The starting design is an antibody Fv that sits against a DUF7455 domain-containing protein, using loops from both chains.

Target: MTTTTASRELNALDRCDRCGAQAYVRAVLASTGGELLFCAHHARDVEPKLRPQSSVWQDESSRLYEKPKVEAND

Starting design: VH: QVQLKESGPGLVAPSQSLSITCTVSGLRDTLYSENWVRQPPGKGLEWLGMILFEVRKIYNSTLKSRLSISKDNSKSQIFLKMNSLQTIDDARYYCVRTDIIDPTDSYWGQGTLVTVSA VL: QAVVTQESALTTSPGETVTLTCRSSTGAIKESVTVNWVQEKPDHLFTGLIGATSNRMPGVPARFSGSLIGDKAALTITGAQTEDEAIYFCALDTNFISVFGGGTKLTVL

Co-folded model of the target and the binder:
């Protein structure tokens, strides 16, 4: 097994393979175990063709809509 | 039909840089990678590296310090640059387009011969 | 870096079934590794035959099939023809890194 099937949280260092913007979707190809990373826009573009061929489809794009928590401590 | 054609300098002086252009025609609506492969005279094939889509590049680890792959989508061209050529770099150089969707298809150019000679 | 090993040469006859193998130094070739088979004919004409371990490219005759057999990948030619005389390379693709075998020269007599 040469896949990167372990779940991991995506962060700002993860870049979209199409455009270089921050990635929010991680796919692992069933055929090669190759990891592909996409921003939310390009993930939607490729999903119909790519998702059925993926052993892992990790979609964290909902995080785009989360507001930062501001915590007031004294 | 996908067709690929390499265009290169033919002859390169030792220690100089190699630049090869691959022109792609007959594109299909799918996800591809573009790869560079070489075959030294009388020897087997050696994968040099690939460009995935527009930005992600992956190189043969033994050669990566000398290689650069890039593309210009407006011209349907992929470029290979290799620095510091020596006679061990004599080979026929091929561009190869591989569909990354299962099933995977591959299409080969005719190759361009590069000879490193004084 | 992995070493991919193929038979250096095999001889068969027209109508015979022949199997070419492809072995990785890193261990058994599993379903998560894609295997591609490429045919080289004179003069330096390369044609993809099999992608994704078992999928024939368009226009490739049905006598060519790819599979995993034991620890190895295999290209089987069922009913070899004289025009199948060529050099056959396998390539193993793992996480977008591709490694070629040394090639098998198939002679059809």
């Amino acid at each position: 097994m040469t896949t990167t099937t372990a779940s991991r949280e995506l962060n700002a260092l993860d870049r979209c393979d199409r455009c270089g913007a921050q990635a929010y979707v991680r796919a692992v190809l069933a055929s090669t175990g190759g990891e592909l990373l996409f921003c939310a826009h390009h993930a939607r573009d490729v999903e119909p063709k790519l998702r059925p061929q993926s052993s892992v489809w990790q979609d964290e794009s909902s995080r785009l809509y989360e507001k930062p928590k501001v915590e007031a401590n004294d | 039909q996908v067709q690929l054609k390499e265009s290169g300098p033919g002859l390169v002086a030792p220690s100089q840089s190699l630049s090869i252009t691959c022109t792609v025609s007959g594109l299909r609506d799918t996800l591809y990678s573009e790869n560079w492969v070489r075959q030294p005279p009388g020897k087997g094939l050696e994968w040099l590296g690939m460009i995935l889509f527009e930005v992600r590049k992956i190189y043969n680890s033994t050669l990566k310090s000398r290689l650069s792959i890039s593309k210009d989508n407006s011209k349907s061209q992929i470029f290979l640059k290799m620095n510091s050529l020596q006679t061990i770099d004599d080979a026929r150089y091929y561009c190869v387009r591989t569909d990354i969707i299962d099933p995977t298809d591959s299409y080969w150019g005719q190759g361009t011969l590069v000879t490193v000679s004084a | 870096q992995a070493v991919v090993t193929q038979e250096s040469a095999l001889t068969t006859s027209p109508g015979e079934t022949v199997t070419l193998t492809c072995r990785s130094s890193t261990g058994a070739i599993k379903e998560s590794v894609t295997v591609n088979w490429v045919q080289e004919k004179p003069d330096h004409l390369f044609t993809g035959l099999i992608g994704a371990t078992s999928n024939r490219m368009p226009g490739v005759p049905a006598r060519f099939s790819g599979s995993l057999i034991g620890d190895k990948a295999a290209l089987t030619i069922t009913g070899a023809q004289t025009e199948d005389e060529a050099i056959y390379f396998c390539a193993l693709d793992t996480n977008f890194i591709s490694v070629f075998g040394g090639g098998t020269k198939l002679t059809v007599l």

All structures and outcomes here are computed predictions rather than measurements. Binder residues carry H: (heavy) or L: (light), target residues have no prefix, and numbering runs sequentially along each chain.

In CDR-H2, H:L52 rests on L36, H:F53 covers D17, R18, L36 and F38, and H:E54 and H:R56 form salt bridges with R18 and D17, respectively. H:L31 and H:I101 meet helix residue L50. The light chain hydrogen-bonds to the backbone of S31 and T32, while L:F96 lies across L29, G34 and L36. Each round alters the parent, the best design so far.

## Round 1

Problem: Evaluate the effect of H:D102T/L:F96P on affinity for the target.

Solution: Predicted affinity decreases. Proline gives up the phenylalanine's packing on L29, G34 and L36, and the backbone bonds to S31 and T32 disappear, suggesting a disturbed light-chain fit. H:T102 loses only a faint contact with Q53.

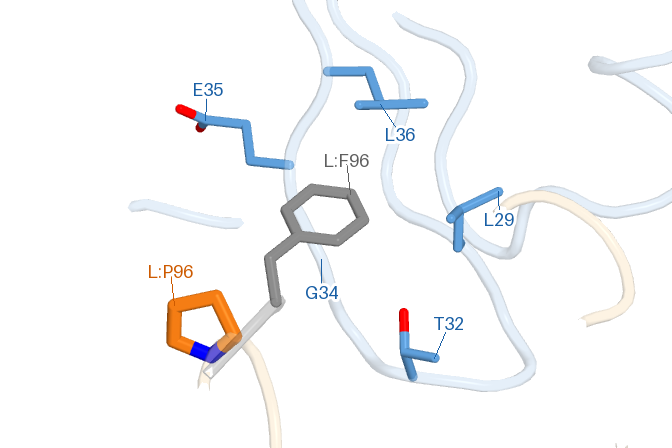
L:F96P beside L29, G34 and L36, with the old side chain gray, the new one orange and target residues blue. Dashes in these pictures mark polar contacts in a single prediction; some don't hold up in repeat predictions, and the text doesn't count them.

## Round 2

Problem: I only have budget for variants that improve binding. Does H:I100W/L:V33H qualify?

Solution: It doesn't; predicted binding is flat. Tryptophan packs against L29 and T32, where isoleucine grazed L29 and L36, but the H:E54 salt bridge is lost, so gains and losses may cancel. L:H33, like valine, only brushes S31.

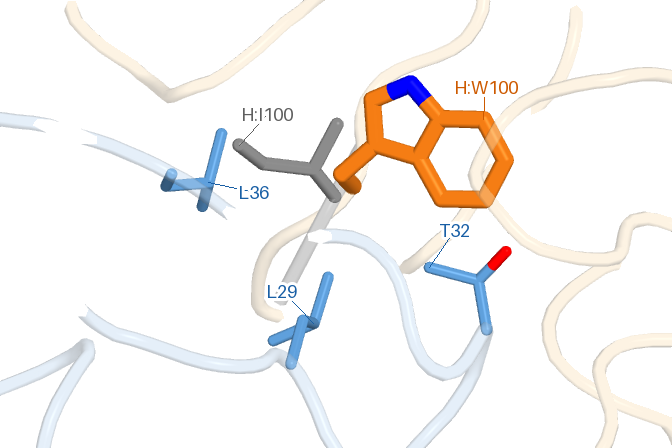
H:I100W beside L29, T32 and L36.

## Round 3

Problem: Is H:V55T/L:F96P harmful or helpful?

Solution: Very harmful, by prediction. The variant cannot be placed reliably, so its contacts are unknown. Proline again removes the ring covering L29, G34 and L36, and a polar threonine may further upset the valine's packing on D17 and R18.

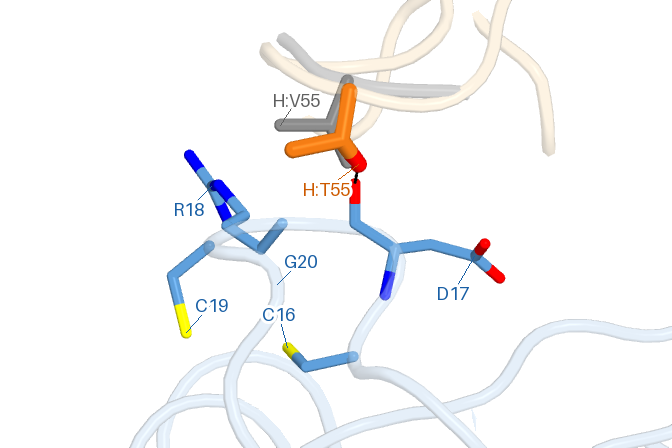
H:V55T near D17, R18 and C19.

## Round 4

Problem: With H:V55G/L:N95D, is binding tightened or loosened?

Solution: Loosened, as modelled. L:D95 keeps the backbone bond to T32, whereas glycine abandons the packing on D17 and R18, and the neighbouring H:E54 salt bridge goes too. The missing valine is the likelier cause.

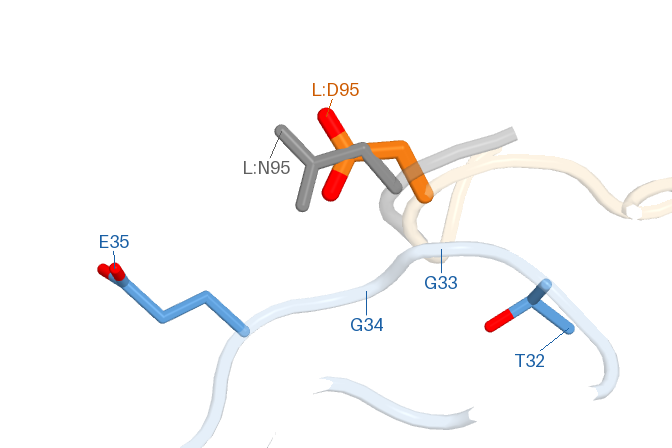
L:N95D beside T32, G33, G34 and E35.

## Round 5

Problem: Evaluate the effect of H:E54T/H:I101V on affinity.

Solution: No discernible effect is predicted. Threonine trades the R18 salt bridge for a hydrogen bond to that residue's backbone, and H:V101 leans on Q53 instead of L50. The exchanges seem roughly even.

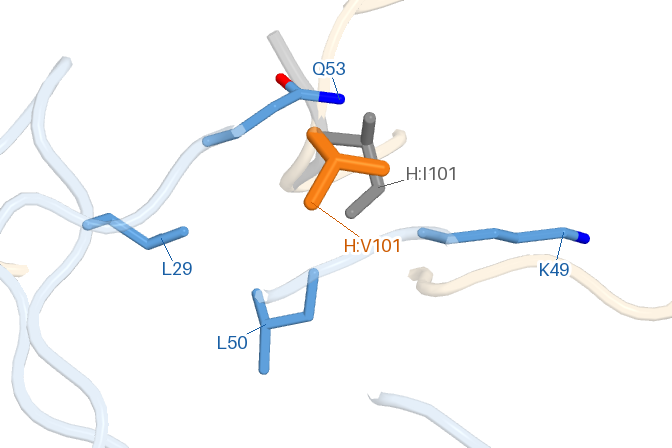
H:I101V among K49, L50 and Q53.

## Round 6

Problem: Only improved binders fit my budget. Does H:I100A/L:S32K qualify?

Solution: It qualifies; predicted binding goes up, and this variant becomes the parent. Both positions touch the target only lightly, before and after. Elsewhere, H:D99 gains a salt bridge to K49, and H:E54 exchanges its own for R18 packing and a backbone bond to D17. The benefit may come from the loops resettling, with neither substitution separately responsible as far as can be told.

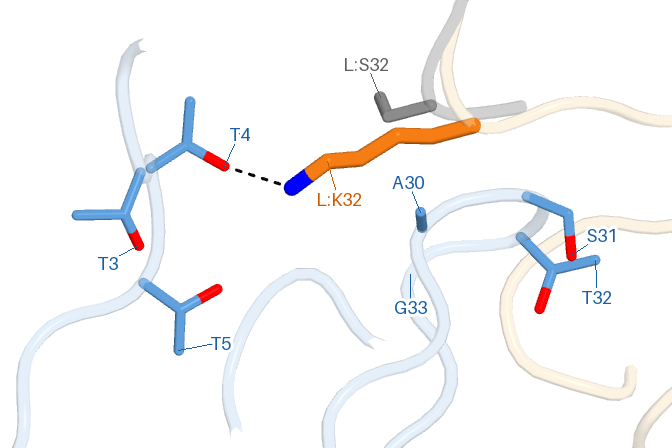
L:S32K near T5, A30, S31, T32 and G33.

## Round 7

Problem: Is H:F53L/L:N95L harmful or helpful?

Solution: Neither, according to the prediction. H:L53 loses L36 but still covers D17, R18 and F38, suggesting that the aromatic ring is dispensable. L:L95 keeps the backbone bond to T32 and adds packing on G33.

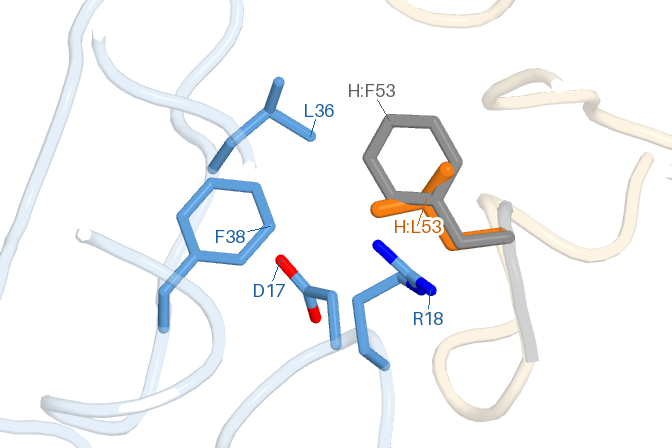
H:F53L among D17, R18, L36 and F38.

## Round 8

Problem: With H:D102K/L:K32E, is binding tightened or loosened?

Solution: Loosened, by the look of the model. L:E32 settles against G33, but H:K102 loses the aspartate's light contacts with K49 and Q53, and the H:D99 salt bridge breaks. Repulsion from K49 is plausible, though either charge reversal could contribute.

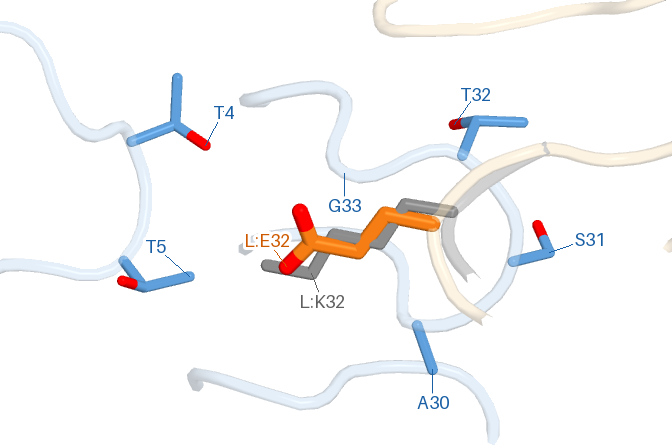
L:K32E near T5, S31 and G33.

## Round 9

Problem: Evaluate the effect of H:F53Y/L:F96K on affinity.

Solution: Computed affinity decreases. Tyrosine gains a hydrogen bond to R18 but leaves L36. Lysine retains none of L:F96's packing, and the adjacent backbone bond to T32 is lost. A flexible, charged side chain probably suits this largely nonpolar strand surface poorly.

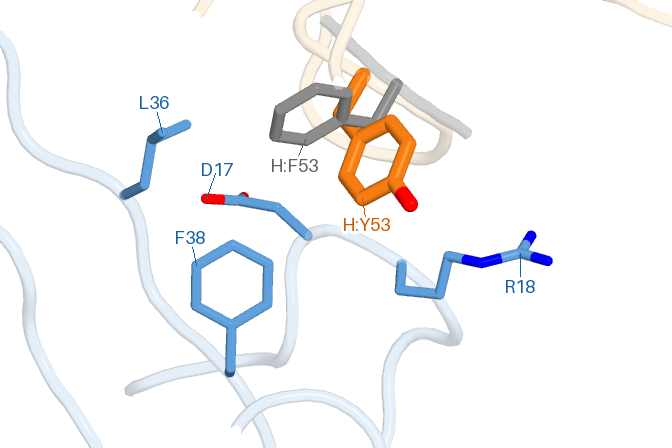
H:F53Y among D17, R18, L36 and F38.

## Round 10

Problem: I can only fund variants that improve binding. Does H:T30Y/H:D99N qualify?

Solution: It doesn't; modelled binding is flat. Tyrosine turns a glancing contact with R18 into packing, while neutral asparagine forfeits the K49 salt bridge. Either the changes offset each other or that bridge contributes little.

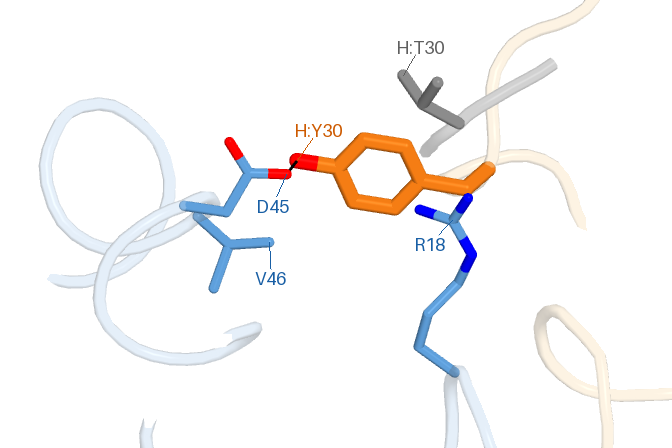
H:T30Y near R18, D45 and V46.

## Round 11

Problem: Is H:E54Y/H:I101M harmful or helpful?

Solution: Harmful, the prediction suggests. Methionine preserves the packing on K49 and L50. Tyrosine stays against R18 but loses the backbone bond to D17, and its neighbours slip off R18 and C19, so its bulk may displace CDR-H2.

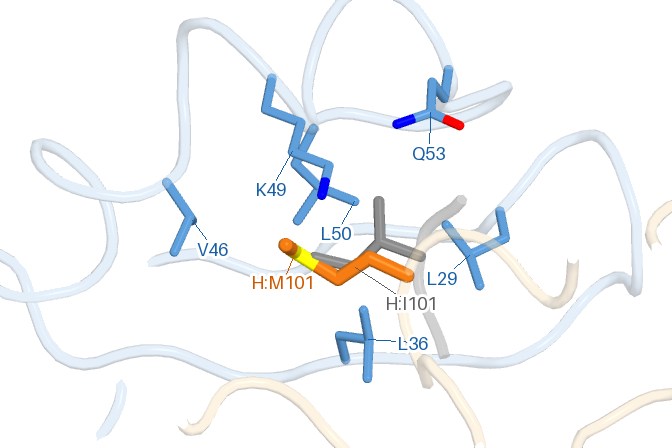
H:I101M among V46, K49, L50 and Q53.

## Round 12

Problem: With H:D99L/L:N95T, is binding tightened or loosened?

Solution: Loosened, as predicted. Leucine cannot form the K49 salt bridge, although H:D29 takes one up. Threonine loses the backbone bond to T32 that asparagine, aspartate and leucine all supported, perhaps because branching close to the backbone distorts this loop.

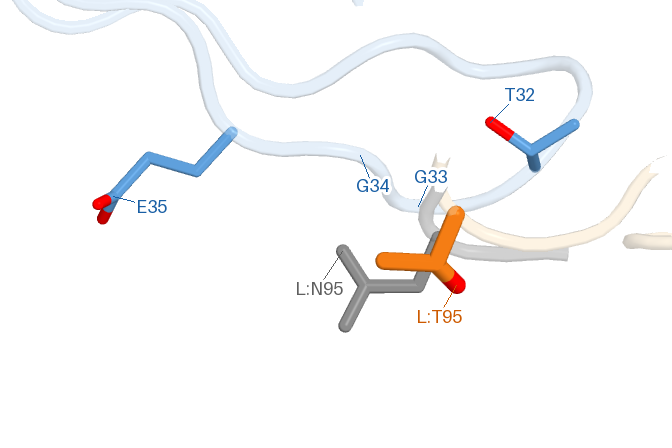
L:N95T beside T32, G33 and G34.

## Round 13

Problem: Evaluate the effect of H:F53K/L:D93Y on affinity.

Solution: Affinity is expected to decrease. H:K53 leaves L36 and F38 and merely skims D17 and R18, while H:E54 loses its hold on both. Positive charge beside R18 probably fits badly, and the new packing of L:Y93 on T32 does not rescue the pair.

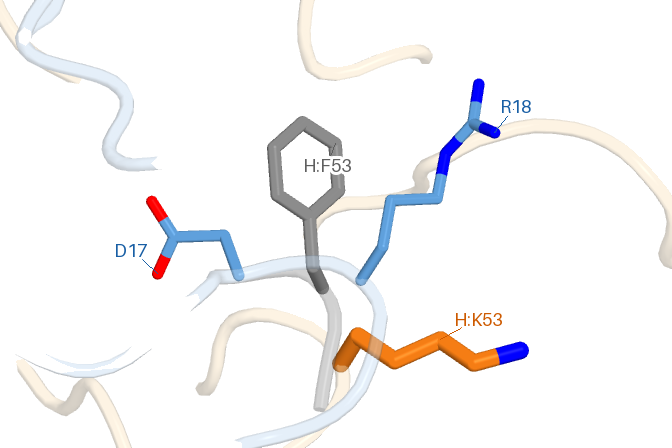
H:F53K beside D17 and R18, with the old binder laid onto the new pose.

## Round 14

Problem: My budget covers only gains in binding. Does H:F53I/L:K32R qualify?

Solution: It qualifies; computed binding goes up, and both substitutions enter the parent. Where lysine hovered, L:R32 makes a backbone-to-backbone hydrogen bond with S31 and packs on G33. Isoleucine releases L36 but retains D17, R18 and F38. The new contacts point toward arginine, although it is not tested alone.

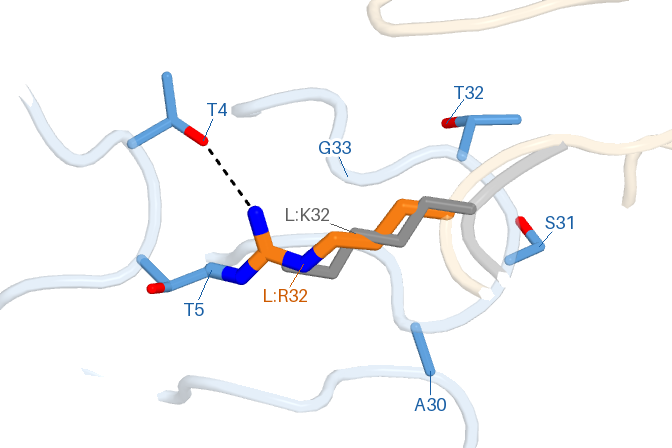
L:K32R near A30, S31, T32 and G33.

## Round 15

Problem: Is H:L52F/H:D99E harmful or helpful?

Solution: Severely harmful, as modelled. Phenylalanine keeps L36 and reaches D17, but H:V55 loses its backbone bond to D17, which hints at crowding. Glutamate, despite conserving the charge, fails to keep the K49 salt bridge.

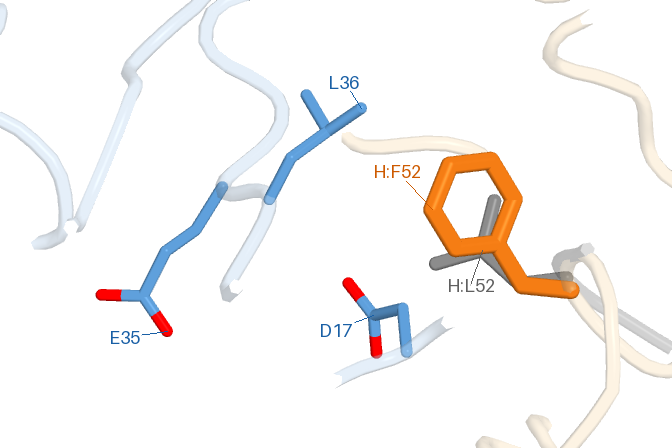
H:L52F beside D17, E35 and L36.

## Round 16

Problem: With H:L52Y/H:D102L, is binding tightened or loosened?

Solution: Greatly loosened, by prediction. Tyrosine still meets L36 and H:L102 gains packing on Q53, while L:R32 loses its S31 bond and L:F96 leaves E35. These shifts hardly explain so large a drop, but a ring at H:52 is again suspect.

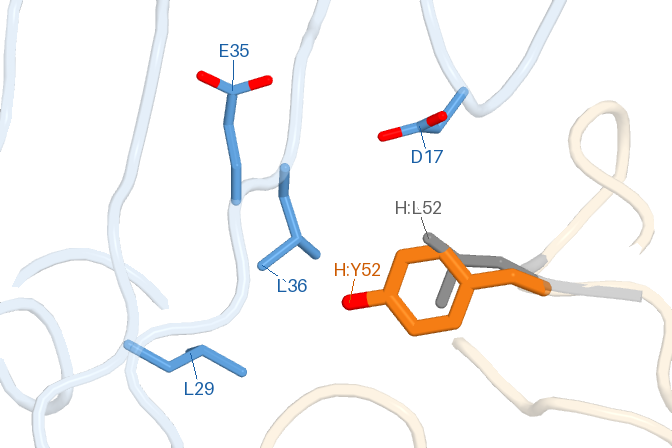
H:L52Y among D17, L29, E35 and L36.

## Round 17

Problem: Evaluate the effect of H:L52R/H:R56I on affinity.

Solution: Predicted affinity decreases sharply, and no trustworthy arrangement of the complex emerges. A charged residue replaces the leucine on L36, and isoleucine cannot reproduce H:R56's salt bridge to D17 or its hydrogen bond to the E35 backbone. Either change could be responsible.

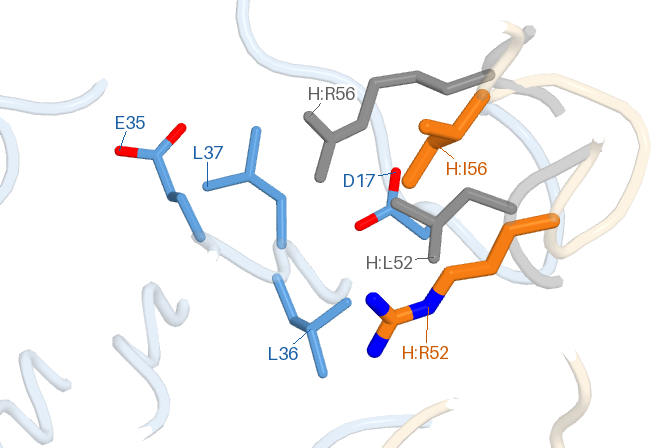
H:L52R/H:R56I near D17, E35 and L36, with the variant laid onto the earlier design's pose.

## Round 18

Problem: I only have budget for improved binding. Does H:A100I/L:R32H qualify?

Solution: It doesn't; expected binding is flat. Histidine keeps the S31 bond and adds hydrogen bonds to the A30 and G33 backbones, and isoleucine packs on L36, which alanine only grazed. Losing the H:D99 salt bridge and L:F96's contact with E35 may offset these gains.

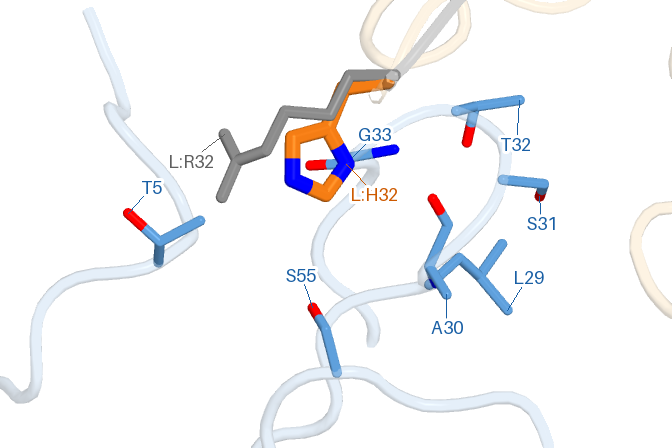
L:R32H near T5, A30, S31 and G33.

## The final design and what the target wants

The best design is that of round 14, carrying H:F53I/H:I100A/L:S32R, and it is predicted to bind far better than the start.

Final design: VH: QVQLKESGPGLVAPSQSLSITCTVSGLRDTLYSENWVRQPPGKGLEWLGMILIEVRKIYNSTLKSRLSISKDNSKSQIFLKMNSLQTIDDARYYCVRTDAIDPTDSYWGQGTLVTVSA VL: QAVVTQESALTTSPGETVTLTCRSSTGAIKERVTVNWVQEKPDHLFTGLIGATSNRMPGVPARFSGSLIGDKAALTITGAQTEDEAIYFCALDTNFISVFGGGTKLTVL

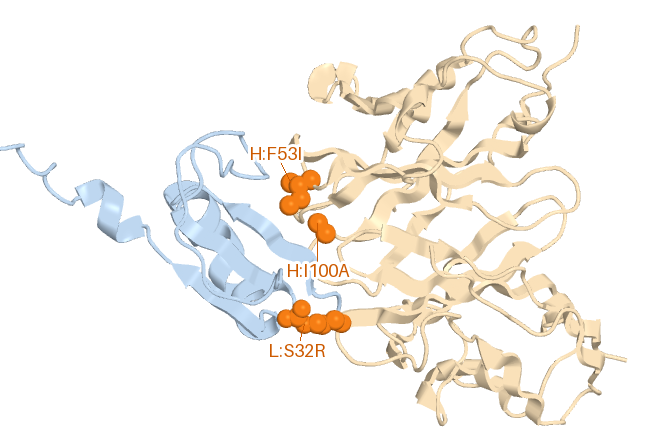
The final complex, with the target pale blue, the binder pale orange and side chains that differ from the start as orange spheres.

The predictions favor nonpolar cover for the target's strands: leucine at H:52 on L36, phenylalanine at L:96 across L29 and G34 to L36, and a hydrophobic residue such as isoleucine at H:53 against F38. Around D17 and R18, they favor backbone bonds from H:E54 and H:V55, together with the H:R56 salt bridge.

At S31 and T32, the preferred design makes backbone bonds through L:R32, L:V33 and L:N95. On the helix, it places H:I101 against K49 and L50, next to a small H:A100, while the H:D99 salt bridge appears replaceable.

The substitutions to avoid, all judged in pairs, are rings or arginine at H:52, proline or lysine at L:96, lysine at H:53, and changes that strip away the contacts of H:V55 or H:R56. Extra contacts alone do not ensure better predicted binding.